# Minibinder mutations against a Streptomyces tetracyclin repressor-like protein

The target is a tetracyclin repressor-like C-terminal domain-containing protein from an unclassified Streptomyces.

Target sequence: MLRYFASREAVFLLLTADGWQDWASAVEETLKAPAGPPAVAAALAASLAERPLFCDLLAHSQLSLERGVTQEQVRAFKLTTLDAVDRISHALTVALPWLTRGQAVDVIAGTTAMAAQQWQTSNPPEALARLYAEDRLFAHVASEFTPRLARLVTLLLSGAAASRSDP

Starting binder sequence: MIELSEEELKELLKDFLDVAEKMIKNHKDPKIKREIFKTVFKLFVKIIKKYFPNPMSSKTKRLIRKFYKKLEKIKKILFK

Every structure here is a prediction, and every effect on binding is computed from those models rather than measured.

## Helix 1 and its neighbors on helix 2

The first variant combines p.Asp15Ile with p.Met23Leu, and predicted affinity increases. Binder Asp15 lies against target Ala6, and isoleucine extends that contact to target Val11. Leu23 keeps methionine's contact with target Phe12 but exchanges target Leu15 for Leu53. Removing a charge from a nonpolar patch plausibly helps, although the two effects cannot be separated. This variant becomes the running best.

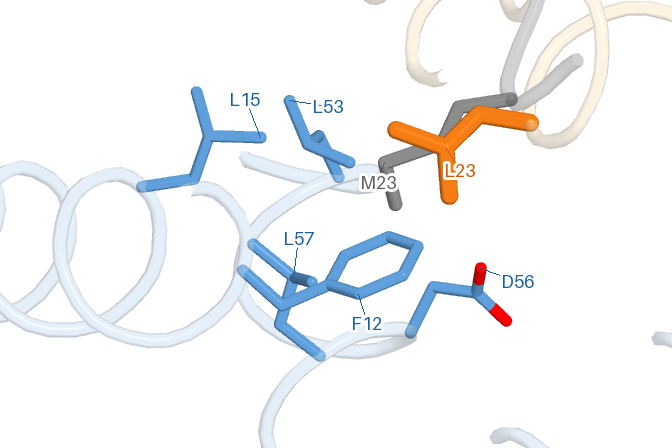
Close-up of p.Met23Leu near target Phe12, Leu15 and Leu53, with the old side chain gray, the new one orange and target residues blue. Throughout, dashed lines are the polar contacts of just the one model drawn; the text goes by what most predictions agree on, which may be fewer bonds.

Next come p.Ile15Val, p.Ile32Met and p.Leu43Phe, which together are predicted to be harmful and are dropped. In the running best, Ile15 touches target Ala6 and Val11, Ile32 meets target Pro52 and Trp119, and Leu43 rests on target Leu14 and Leu15. The replacements are all nonpolar, so shape may be the problem, but the variant cannot be placed reliably on the target.

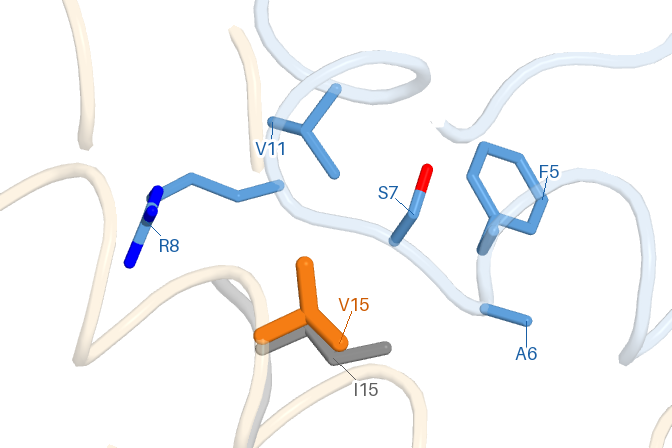
Close-up of p.Ile15Val with target Ala6, Arg8 and Val11.

On its own, p.Leu12Arg is predicted to be harmless, with no real gain, and is not kept. Arginine leans on target Phe5 as leucine does, probably through the nonpolar stem of its side chain. Elsewhere, binder Ile15, Val40 and Tyr51 lose contact with target Val11, Leu15 and Phe5, respectively, at no evident cost.

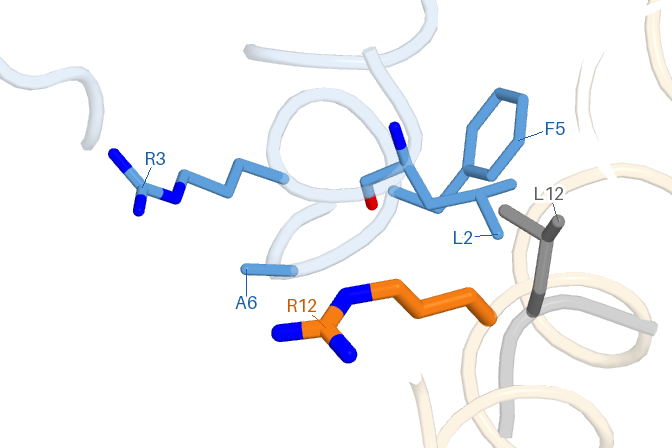
Close-up of p.Leu12Arg beside target Leu2 and Phe5.

With p.Leu12Ala, p.Phe16His and p.Val40Ile, predicted affinity decreases, and the running best stands. The original side chains cover target Phe5, Val11 and Leu15, respectively. Alanine lacks the reach of leucine or arginine, histidine is more polar than phenylalanine, and isoleucine adds bulk. Any of these could matter, and there is no dependable model of the complex to decide among them.

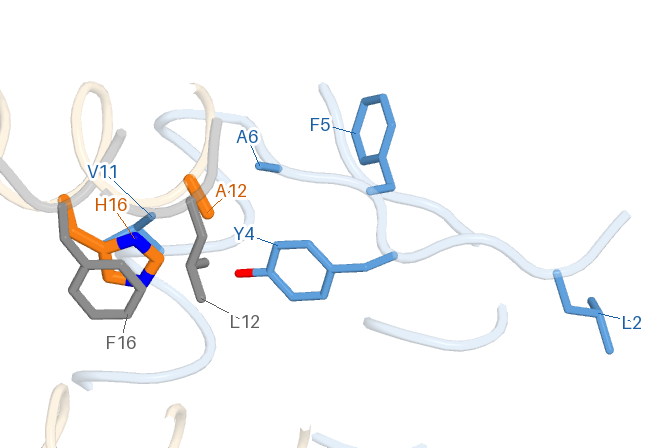
Close-up of p.Leu12Ala and p.Phe16His with target Phe5, Ala6 and Val11.

The combination of p.Glu8Arg, p.Leu23Asp and p.Tyr51Arg is computed to be strongly unfavorable and is discarded. Binder Glu8 touches target Leu2, Leu23 sits against target Phe12 and Leu53, and Tyr51 meets target Phe5. The variant's position on the target is uncertain. Asp23 is a reasonable suspect, since burying a charge among nonpolar groups strips away its water without compensation.

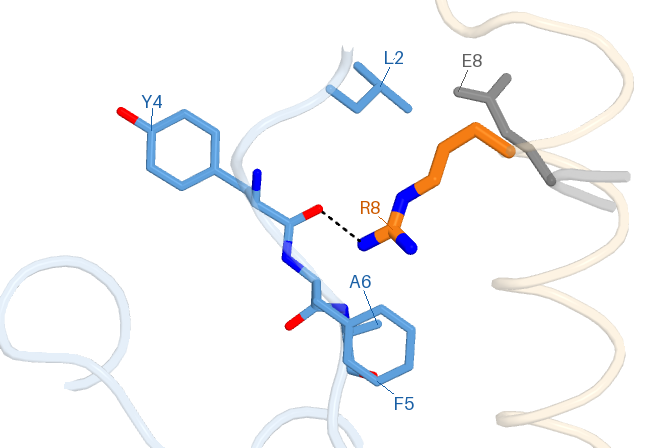
Close-up of p.Glu8Arg near target Leu2, Tyr4 and Phe5.

Pairing p.Leu9Gln with p.Val19Leu sharply decreases predicted affinity, so neither is retained. Binder Leu9 has no lasting target contact, whereas Val19 nestles among target Arg8, Val11 and Phe12. Leucine may be too long for that spot, or glutamine may disturb the binder's own packing. With no trustworthy arrangement of the two chains, both ideas remain conjecture.

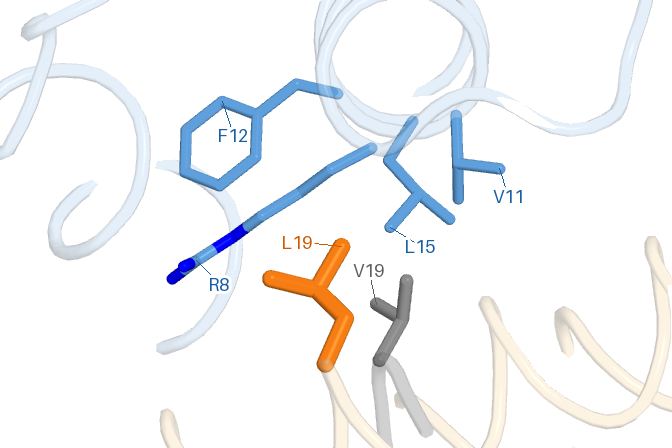
Close-up of p.Val19Leu among target Arg8, Val11, Phe12 and Leu15.

## Helix 2 and the surface around target Asp18 and Pro52

The mutations p.Glu35Asp and p.Leu43Trp are jointly predicted to be harmful and are left behind. Aspartate shortens a side chain that reaches target Pro52, while tryptophan greatly enlarges one resting on target Leu14 and Leu15. The bound geometry is again unresolved. Both aromatic replacements at binder position 43 appear in unfavorable variants, suggesting limited room, though neither is tested alone.

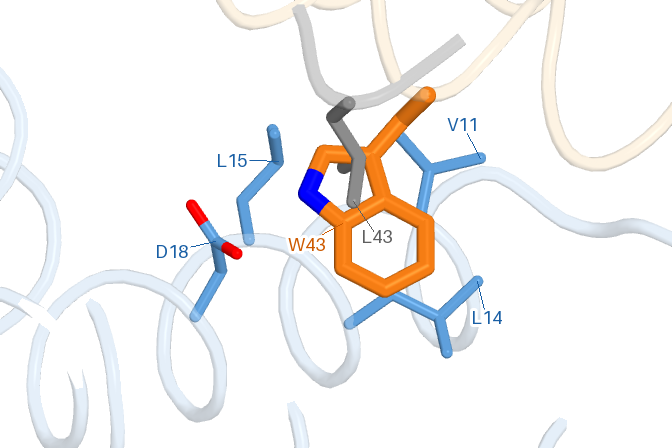
Close-up of p.Leu43Trp with target Val11, Leu14, Leu15 and Asp18.

A variant carrying p.Ile32Tyr and p.Lys46Arg is computed to be favorable and becomes the running best. Tyr32 keeps isoleucine's contact with target Pro52 but loses target Trp119, and Arg46 preserves lysine's salt bridge to target Asp18. Binder Ile15 also slips away from target Val11. Aromatic rings pair well with proline, and arginine can grip a carboxylate closely, but the contacts themselves do not explain the gain.

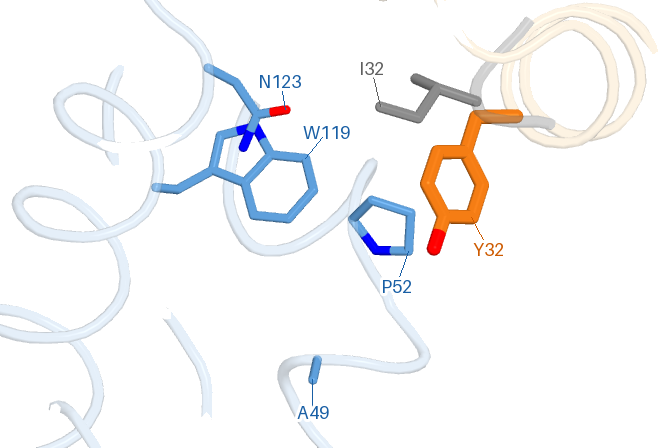
Close-up of p.Ile32Tyr near target Pro52, Trp119 and Asn123.

When p.Arg46Ala, p.Ile47Leu and p.Lys50Arg are introduced, predicted affinity decreases steeply, and all are rejected. Ala46 cannot form the salt bridge to target Asp18, Leu47 loses isoleucine's contact with target Phe5, and position 50 stays out of contact. The binder shifts, bringing its Ile2, Leu4 and Leu12 against target Tyr4 while giving up other contacts with target Leu15, Leu53 and Asp56. The salt bridge, the Phe5 contact or both may help hold it in register.

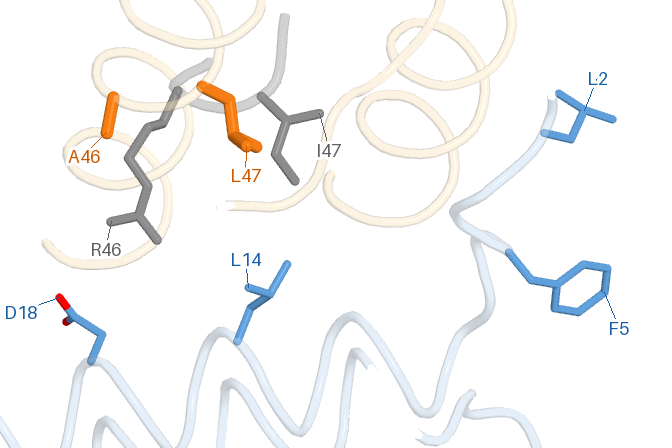
Close-up of p.Ile47Leu and p.Arg46Ala with target Phe5, Leu14 and Asp18.

Together, p.Ile24Phe, p.Glu35Gln and p.Lys59Phe are predicted to be helpful, and all enter the running best. Binder positions 24 and 59 make no persistent target contact before or after. Glu35 has none by this stage either, but Gln35 hydrogen-bonds to the backbone of target Glu50 and Leu53 and lies along target Arg51, Pro52 and Leu53. Unlike glutamate, glutamine can donate hydrogen bonds as well as accept them. That makes it the likeliest contributor, though it is not isolated here.

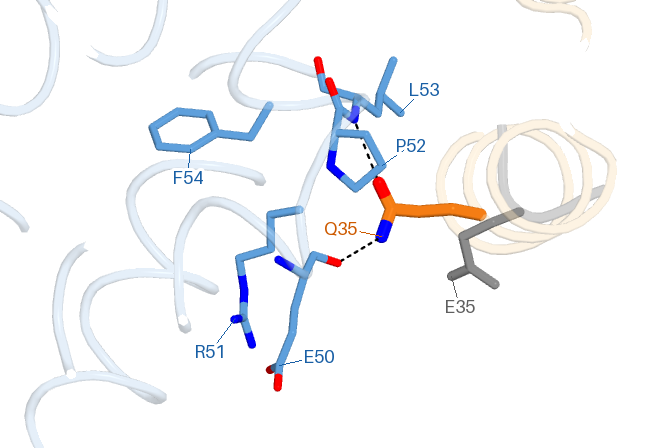
Close-up of p.Glu35Gln beside target Glu50, Arg51, Pro52 and Leu53.

## The binder's N-terminal loop and the patch around target Leu53

The single mutation p.Glu3Tyr leaves predicted affinity essentially unchanged and is not adopted. Neither side chain engages the target consistently from this binder loop, which probably explains why such a large chemical change matters so little.

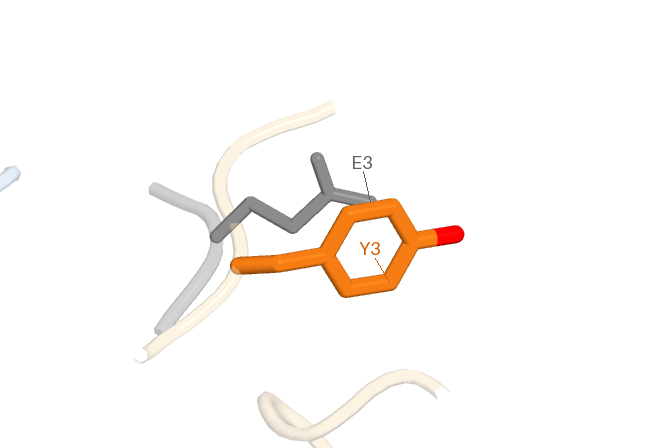
Close-up of p.Glu3Tyr, with no target residue near enough to be drawn.

Combining p.Leu23Tyr, p.Gln35Met and p.Thr39Lys is computed to be highly unfavorable, and the running best is unchanged. Tyr23 keeps target Phe12 and Leu53, reaches target Leu57 and hydrogen-bonds to target Asp56. Lys39 retains threonine's contact with target Leu53 and adds salt bridges to target Asp18 and Asp22. However, Met35 loses the backbone hydrogen bonds and touches only target Pro52. Binder His27 also loses its hydrogen bond to target Asp56, and Val19 parts from target Arg8. The new polar contacts apparently cannot offset what is displaced.

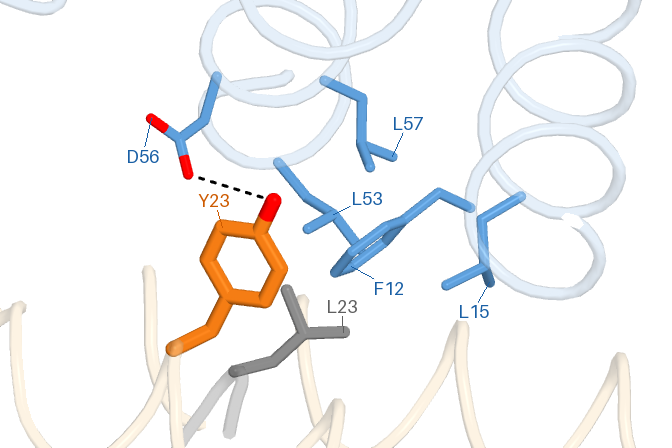
Close-up of p.Leu23Tyr with target Phe12, Leu53, Asp56 and Leu57.

Back in the N-terminal loop, p.Leu4Met is predicted to be harmless but no improvement, so leucine stays. Methionine gives up leucine's contact with target Phe5, suggesting that this peripheral contact contributes little.

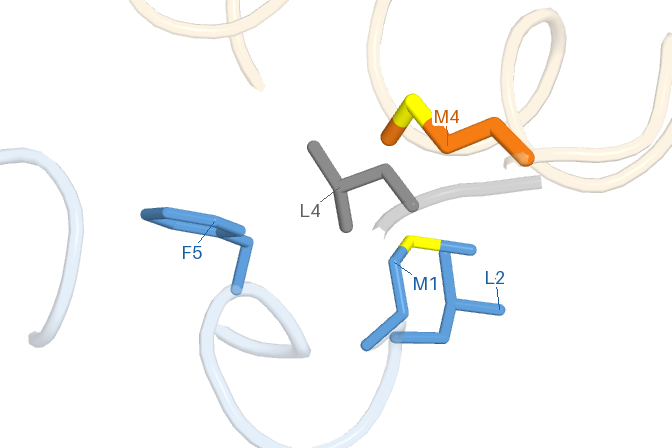
Close-up of p.Leu4Met near target Met1, Leu2 and Phe5.

For p.Leu4Phe, p.Gln35Asn and p.Ile36Leu, predicted affinity decreases, and the set is dropped. Phe4 spreads beyond target Phe5 to Met1 and Leu2, and Leu36 meets target Leu53 just as isoleucine does. Asn35, however, only grazes target Glu50. It has glutamine's amide on a chain one carbon shorter, so falling short of the target backbone is the most plausible cause.

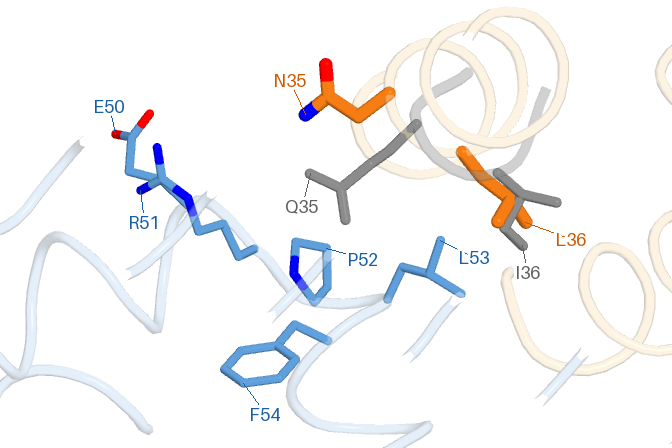
Close-up of p.Gln35Asn and p.Ile36Leu along target Glu50, Arg51, Pro52 and Leu53.

By itself, p.Thr39Phe is computed to be favorable and joins the running best. Threonine touches only target Leu53, while the ring also covers target Asp18 and Asp22. Elsewhere, binder Glu11 gains contact with target Leu2, Asn26 hydrogen-bonds to target Asp56, and His27 bonds to the backbone of target Asn123. Phenylalanine probably fills spare space and settles the wider interface. Nearby acids evidently do not demand a positive partner here.

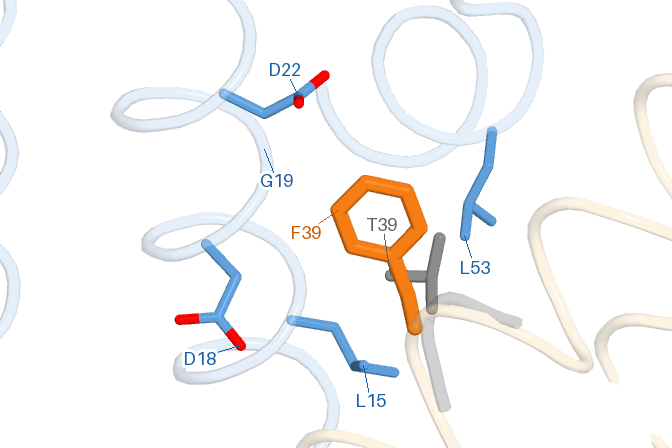
Close-up of p.Thr39Phe with target Leu15, Asp18, Asp22 and Leu53.

The mutation p.Gln35Trp, also alone, is predicted to be very harmful and is rejected. Tryptophan retains target Arg51, Pro52 and the backbone bond to Glu50, and reaches target Asp22, but loses both the packing and the backbone bond at target Leu53. Hydrogen bonds from binder Asn26 to target Asp56 and from His27 to target Trp119 also disappear. Along with the aspartate, methionine and asparagine variants, this suggests that the site needs both glutamine's length and its amide.

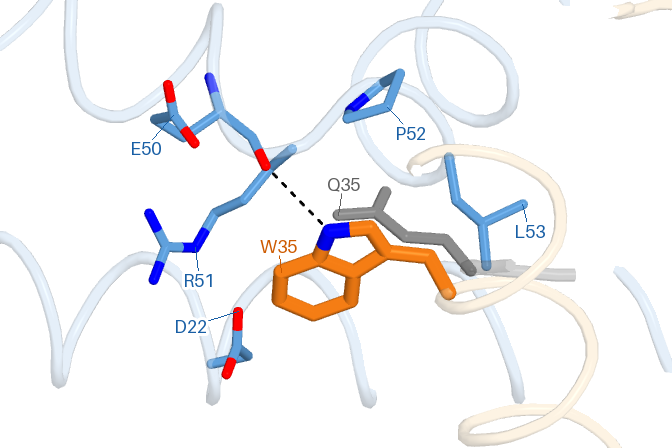
Close-up of p.Gln35Trp beside target Asp22, Glu50, Pro52 and Leu53.

## The rim near target Asp56

With p.Asn26Lys and p.Lys75Glu, predicted affinity holds about steady, and neither is carried forward. Lys26 turns asparagine's hydrogen bond with target Asp56 into a salt bridge, while binder Lys28 loses its salt bridge to target Glu126. Position 75, on helix 3, remains out of contact. The gain and loss may simply cancel.

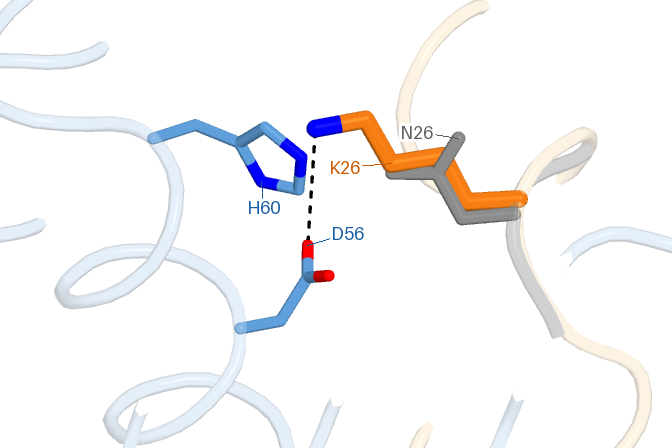
Close-up of p.Asn26Lys near target Asp56 and His60.

## The whole interface

The best design overall carries p.Asp15Ile, p.Met23Leu, p.Ile24Phe, p.Ile32Tyr, p.Glu35Gln, p.Thr39Phe, p.Lys46Arg and p.Lys59Phe. Its predicted affinity is far higher than that of the starting binder, and its interface is modelled with confidence.

Final binder sequence: MIELSEEELKELLKIFLDVAEKLFKNHKDPKYKRQIFKFVFKLFVRIIKKYFPNPMSSFTKRLIRKFYKKLEKIKKILFK

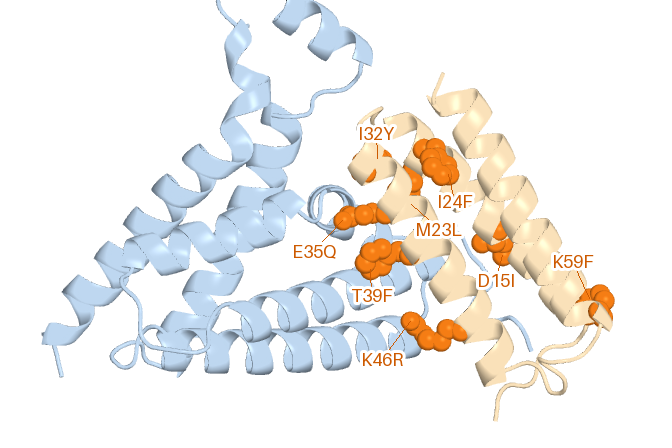
The whole final complex, with the target pale blue, the binder pale orange and side chains that differ from the start as orange spheres.

## What this target wants from a binder

The predictions favor a closely fitted nonpolar face on binder helices 1 and 2. Ile15, Phe16, Val19 and Leu23 cover target Ala6, Val11, Phe12 and Leu53, while Val40 and Leu43 meet target Leu15. Leu12, Ile47 and Tyr51 gather around target Phe5, and position 12 also tolerates arginine.

The clearest preferences lie around target Pro52 and Leu53: glutamine at binder position 35 to bond with the target backbone, and phenylalanine at 39 to span Leu53 and the neighboring aspartates. Tyrosine suits position 32, where in the final model it touches target Pro52 and Leu53 and hydrogen-bonds to target Asp56. At the edges, the models favor a positive side chain at binder position 46 for target Asp18, and hydrogen-bond donors at 26 and 27 for target Asp56.

The predictions argue against tryptophan at binder position 35. With less certainty, because these mutations occur only in combinations, they also discourage shorter or nonpolar residues at 35, aspartate or tyrosine at 23, extra bulk at 19 or 43, and alanine at 46. The loop mutations tried alone at positions 3 and 4 offer little. Throughout, an added contact or salt bridge promises no predicted gain unless the surrounding fit survives.